The problem at this site is how to bury a surface that is largely polar. The target, an HTH gntR-type domain-containing protein, offers arginines, a lysine and several asparagines around a few nonpolar side chains, so a binder has to find carbon to pack against while replacing the hydrogen bonds those groups make with water. All structures here are modelled, so every effect on binding is a prediction, not a measurement.

Target sequence: MKFTVNDREPVYIQIIRNIKQKIVTGEIQKGERLPSRREMAVNINVNPNTVQKAYKEMEEMGIINTIKNNQSTITEDDNLISQIRKDLISEATDVFIEQMKAINVPIEEVKDIITKKYI

The starting design, a 70-residue minibinder: NIALFLTPNADEHMRQLQPLFLEDLTRLLENLAESGDPKERAQIRQAIRDAIEEMREIEEMYKIGKALQQ

Computed backbone of the complex, before any changes:
């Protein structure tokens, strides 16, 4: 699992967002096993306590389930995966729209920019 | 992967790995003590062996990485 951290947000939030993105794209599939917390910390070179916090929060969200042998597996709940996708879209677009409105970019210009840059 | 243990934070990360390993091992042992299903018990025992081996491998990579820092 490849992942680069930045200084702008708490690292555990970045870990969770990266996992959510991979779930939504299918790079990590329903029921797939995540690496152990120790293996993840080594693989992405992050403090193990930060990985622990990310895993705990994903469990509380229901994104992962930990079974009796301590394997953490991705939820198979399609409704939760659909909500994860919606939340990722909203997070990114809300910031974008707020910034465009702050400098008074007209809606037709926003549409044109998106069409040109996205395609 | 030895390259992962050549970073400036490797010592601190190793110090934090031991409590995490002990926490996981403790949970596995508690789950084993409470499990009555032979298939589940076998899976938990295998997870214990896997966790011990994983930690041994991580510790060995750390030692090799430290030895390579000159």

The binder meets the target with its N-terminal loop and two helices. Every edit is to the binder, and each mutant is compared with the reference, meaning the best design so far.

## Mutant 1: positions 13, 23, 24 and 54

The edits are His13 to Trp, Glu23 to Val, Asp24 to Trp and Glu54 to Asp. My guess from the prediction is that they weaken binding greatly, and no reliable bound arrangement emerges. In the reference, His13 lies along target residues Asn45 to Pro48, Glu23 grazes the target, Asp24 pairs with the target's Arg37 and Arg38, and Glu54 also pairs with Arg38. Removing one of those paired acids and shortening the other could be costly, though the added bulk is also a suspect.

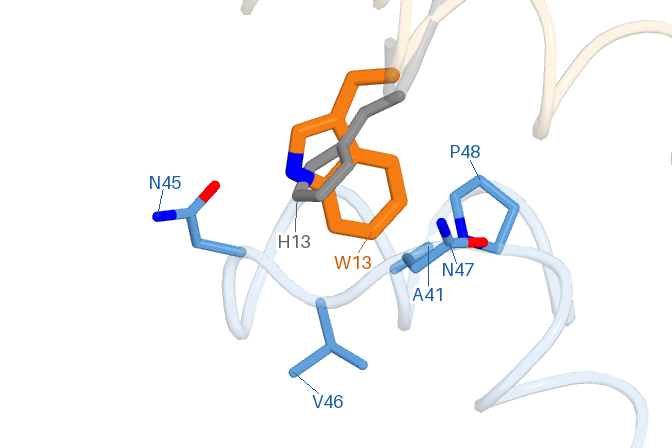
His13 to Trp, overlaid on the earlier pose near target Asn45, Asn47 and Pro48, with the old side chain gray, the new one orange and target residues blue. In every panel, a dashed line is a polar contact in that particular model; the description keeps to bonds found in a majority of the models.

## Mutant 2: position 17

With Leu17 to Ile, in the first helix, the predicted call is improved binding. Both isomers pack against the target's Arg38 and Pro48, so the local contacts don't explain the gain. The binder's N-terminal loop does shift, with Asn1 gaining hydrogen bonds to the backbone of target Val42 and Asn43, which may contribute. This mutant becomes the reference.

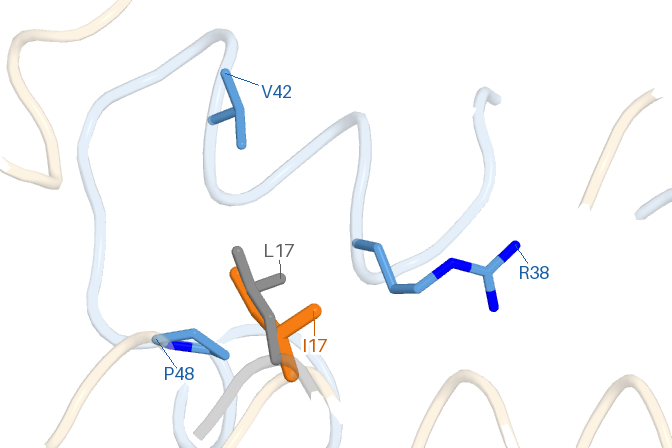
Leu17 to Ile, with target Arg38, Val42 and Pro48.

## Mutant 3: position 31

For the Asn31 to Gln variant, modelled binding deteriorates. Asn31, in the first helix, rests against the target's Lys68 and hydrogen-bonds to its backbone. Gln loses both interactions and only brushes the neighboring residues. The extra methylene probably carries the amide past its partner, so Asn stays.

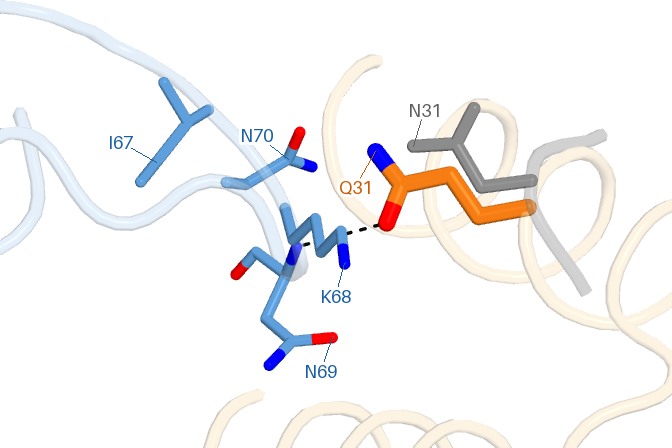
Asn31 to Gln, beside target Ile67, Lys68, Asn69 and Asn70.

## Mutant 4: positions 21, 28, 47 and 54

The variant combining Phe21 to Trp, Leu28 to Asp, Ala47 to Val and Glu54 to Lys shows much poorer predicted binding, with no trustworthy pose. Originally Phe21 lies against the target's Arg38, while Leu28 and Ala47 meet the target's Asn69. Lys54 would put a positive charge where an acid paired with Arg38, and Asp28 would put a charge in a packing position. Either could hurt, but neither is tested alone.

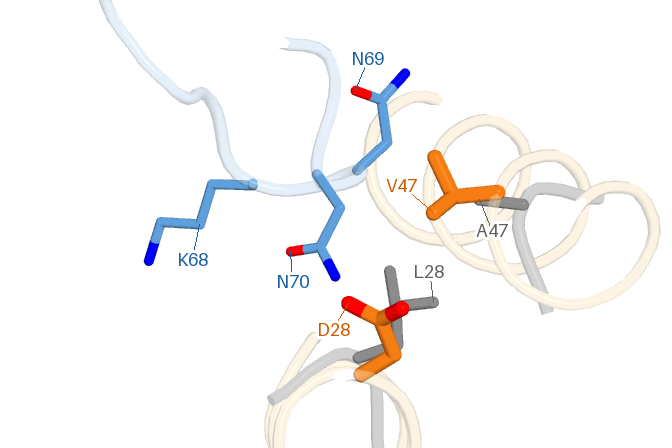
Leu28 to Asp and Ala47 to Val, overlaid on the earlier pose near target Lys68, Asn69 and Asn70.

## Mutant 5: position 25

I expect from the model that Leu25 to Lys weakens binding. Neither side chain at this first-helix position keeps contact with the target. Elsewhere, the binder's Leu4 leaves target Ala41 and its Gln16 loses a hydrogen bond to the target's Asn49 backbone, while other contacts form. Any effect is presumably indirect, and the edit is set aside.

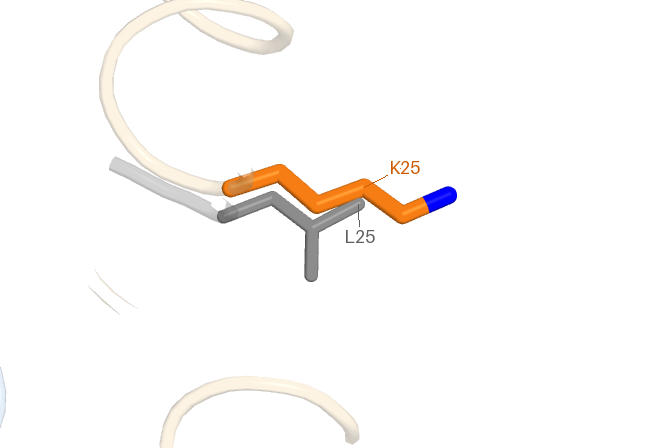
Leu25 to Lys, with no target residue near enough to draw.

## Mutant 6: positions 13, 17, 25 and 38

Here the edits are His13 to Asn, Ile17 to Leu, Leu25 to Lys and Pro38 to Glu, and the computed call is better binding than the reference. Asn13 keeps the contact His had with the target's Pro48, and Leu17 packs as Ile did. Binder positions 25 and 38 have no lasting target contact, but the second helix gains packing, with Ile44 on target Lys68 and Glu54 on target Arg38.

No single edit can take the credit. Notice that the set includes Lys25, unfavorable alone, and undoes the favorable Ile17, so these preferences seem to depend on context. All four edits carry forward.

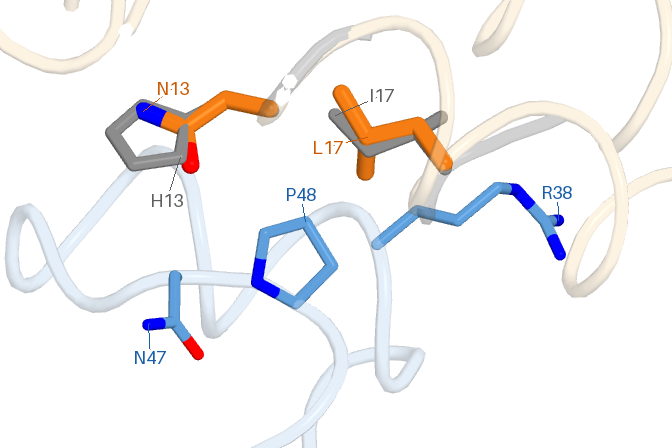
Ile17 to Leu and His13 to Asn, with target Arg38, Asn47 and Pro48.

## Mutant 7: positions 4, 20 and 28

With Leu4 to Phe, Leu20 to Phe and Leu28 to Ile, predicted binding deteriorates sharply. In the binder's loop, Phe4 reaches the target's Pro48 but gives up Leu's contact with Val46 and its backbone hydrogen bond to Asn45. Phe20 trades target Arg37 for packing on Arg38 and Asn49, and Ile28 loses target Asn69. All three positions remain hydrophobic, which suggests that shape matters at one or more of them.

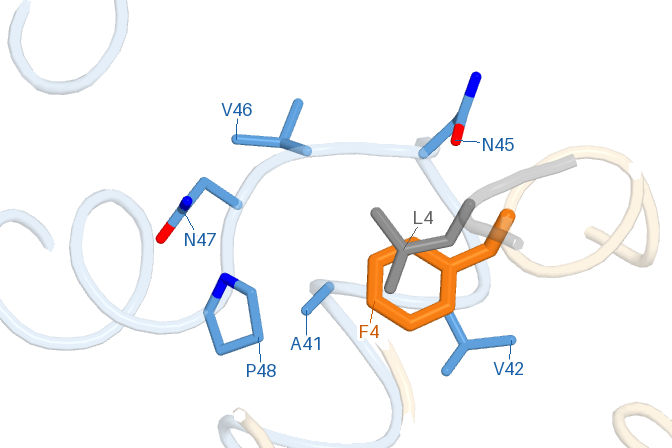
Leu4 to Phe, with target Ala41, Val42 and Asn45 through Pro48.

## Mutant 8: position 47

The Ala47 to Ile variant shows poorer binding in the model. Both residues touch the target's Asn69 from the second helix. With Ile, however, the binder's Leu28, Ile44 and Glu54 lose packing on target Asn70, Lys68 and Arg38 respectively. The branched side chain probably props the surfaces apart, and a new salt bridge from binder Glu40 to target Lys68 does not make up for it.

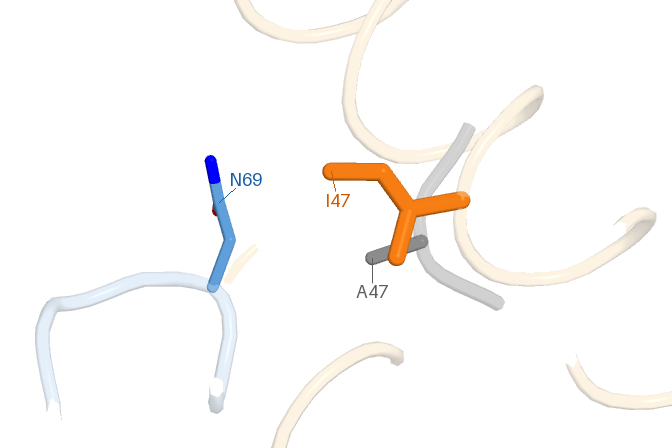
Ala47 to Ile, next to target Asn69.

## Mutant 9: positions 13, 21, 24 and 28

Going by the prediction, Asn13 to Val, Phe21 to Lys, Asp24 to Glu and Leu28 to Ser together weaken binding severely, leaving no dependable pose. Lys21 would set a cation beside the target's Arg38 in place of an aromatic ring, and Ser28 offers much less surface to target Asn69 and Asn70. Glu24 keeps its charge but changes its reach toward the arginines, while Val13 replaces an amide beside target Pro48. These effects cannot be separated.

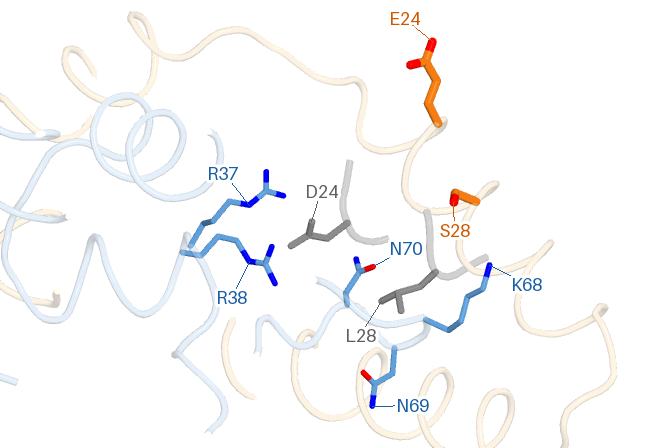
Asp24 to Glu and Leu28 to Ser, overlaid on the earlier pose near target Arg37, Arg38 and Lys68 through Asn70.

## Mutant 10: positions 4, 21 and 54

For Leu4 to Met, Phe21 to Leu and Glu54 to Asn, the predicted call is far weaker binding, and the model cannot place the binder with confidence. Leu4 normally nestles among the target's Ala41, Val42, Asn45 and Val46, where flexible Met may fit less well. The other edits take both a ring and a negative charge away from the target's Arg38, which I suspect matters more.

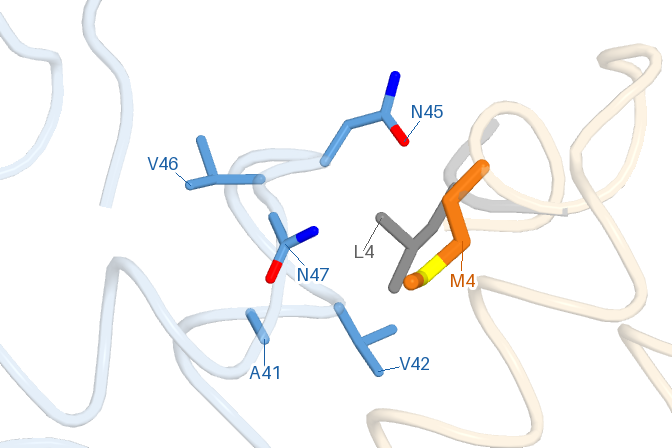
Leu4 to Met, with target Ala41, Val42, Asn45, Val46 and Asn47.

## Mutant 11: position 39

For the Lys39 to Ala variant, binding probably persists about unchanged, according to the model. Neither residue engages the target from this spot in the second helix. The binder's Leu20, Glu23 and Asp24 all lose contact with target Arg37, salt bridges included, which hints that this arginine is a secondary partner. The reference keeps Lys39.

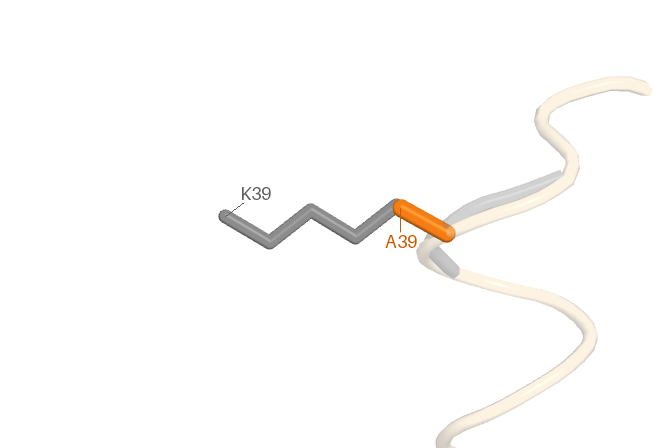
Lys39 to Ala, with no target residue in drawing range.

## Mutant 12: position 27

The Arg27 to Gln variant shows essentially unchanged predicted binding. Arg27, in the first helix, only skims the target's Asn70, whereas Gln packs against it. The binder's Asp24 gains contacts with target Arg38 and Asn70 but loses its salt bridge to Arg37, and binder Asn31 loses packing on target Lys68. The exchanges appear to cancel, and Arg27 stays.

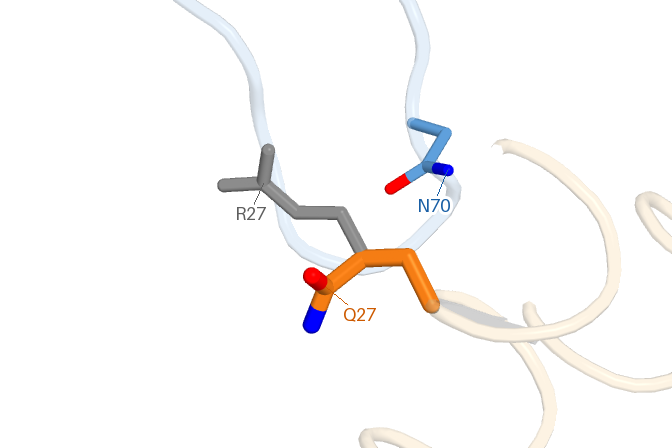
Arg27 to Gln, beside target Asn70.

## Mutant 13: positions 3, 13 and 31

My reading of the prediction is that Ala3 to Leu, Asn13 to Phe and Asn31 to Lys weaken binding substantially. Leu3 loses Ala's contact with the target's Asn45. Phe13 spreads beyond target Pro48 onto Ala41 and Val42, while the binder's Leu4 loses Val42 and its backbone hydrogen bond to Asn45. The ring may be crowding out the loop, although Leu3 could also dislodge it. Lys31 keeps Asn's interactions with target Lys68 and adds a hydrogen bond to Asn70, making it a less obvious culprit.

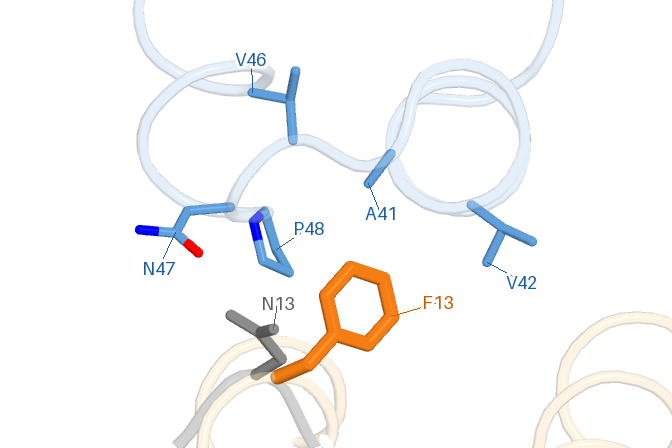
Asn13 to Phe, with target Ala41, Val42, Val46, Asn47 and Pro48.

## Mutant 14: positions 6, 19 and 57

With Leu6 to Met, Pro19 to Glu and Glu57 to Gly, the computed call is improved binding. None of these positions holds a target contact before or after, and the only interface change is the loss of binder Glu23's salt bridge to target Arg37. The contacts therefore don't explain the result. Removing a proline could steady the first helix, but that is speculation. All three edits enter the reference.

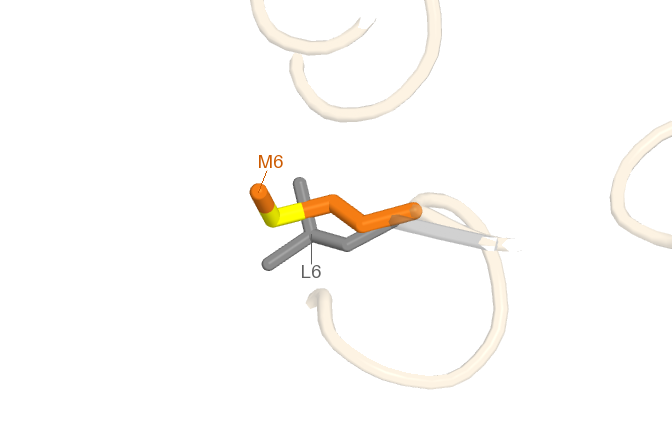
Leu6 to Met, with no target residue close enough to show.

## Mutant 15: position 13

For the Asn13 to Gln variant, predicted binding stays about level. The longer amide exchanges packing on the target's Pro48 for a hydrogen bond to its Asn47. Binder Gln16 gains a hydrogen bond to target Asn49, while the N-terminal loop loses some contact with target Ala41 and Val42. Either amide seems acceptable, and Asn is retained.

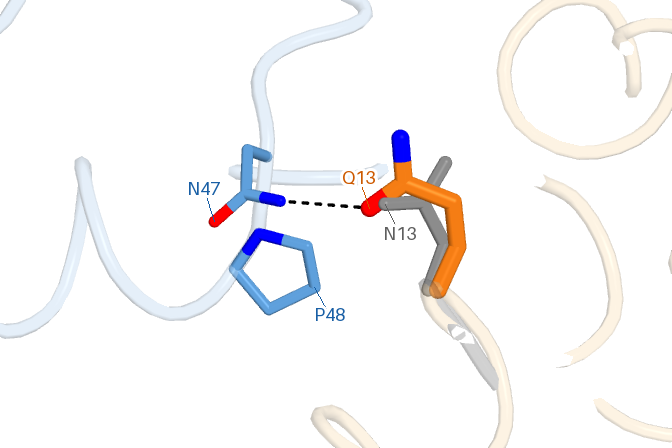
Asn13 to Gln, with target Asn47 and Pro48.

## Mutant 16: position 3

The Ala3 to Ser variant shows about the same modelled binding. Ser packs on the target's Asn45 just as Ala does, and its hydroxyl finds no new partner. This loop position appears to accept either small residue, and Ala stays.

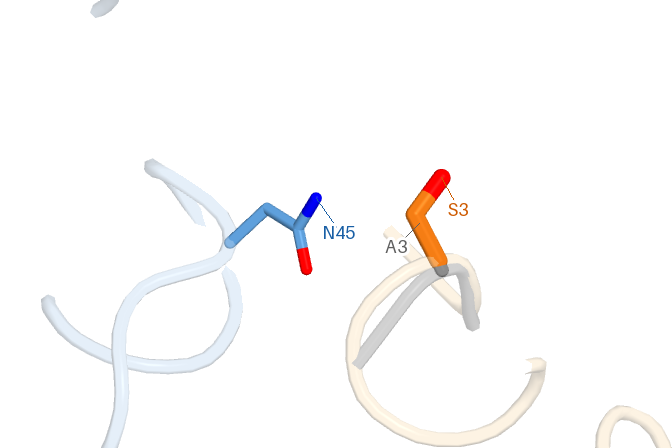
Ala3 to Ser, next to target Asn45.

## What the predictions favor

The best design is mutant 14, predicted to bind far better than the start and with a confidently modelled interface. Its net edits are Leu6 to Met, His13 to Asn, Pro19 to Glu, Leu25 to Lys, Pro38 to Glu and Glu57 to Gly. Only position 13 among them touches the target.

Final sequence: NIALFMTPNADENMRQLQELFLEDKTRLLENLAESGDEKERAQIRQAIRDAIEEMRGIEEMYKIGKALQQ

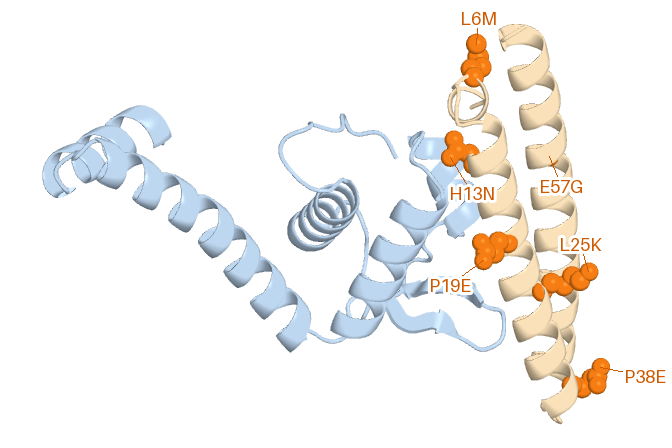
The final complex, with the target pale blue, the binder pale orange and side chains that differ from the start as orange spheres.

The predictions favor surrounding the target's Arg38 with acids and nonpolar surface. The binder's Asp24 and Glu54 supply the salt bridges, while Leu17, Leu20 and Phe21 pack against it. Every mutant that alters position 21, 24 or 54 fares far worse, though always alongside other edits. Salt bridges to the target's Arg37 look dispensable.

On one side, the models favor Leu4 in the target patch formed by Ala41, Val42, Asn45 and Val46, with a small residue at binder position 3 and an amide at 13, near target Pro48. On the other, the target's Lys68 to Asn70 stretch is suited by Leu28 for packing, Asn31 for a backbone hydrogen bond and a small Ala47.

The single edits argue against Gln at binder position 31 and branched bulk at 47. Less certainly, the combined edits argue against aromatic rings at 4, 13 and 20, and against bringing positive charge near the target's Arg38 or taking acids away from it.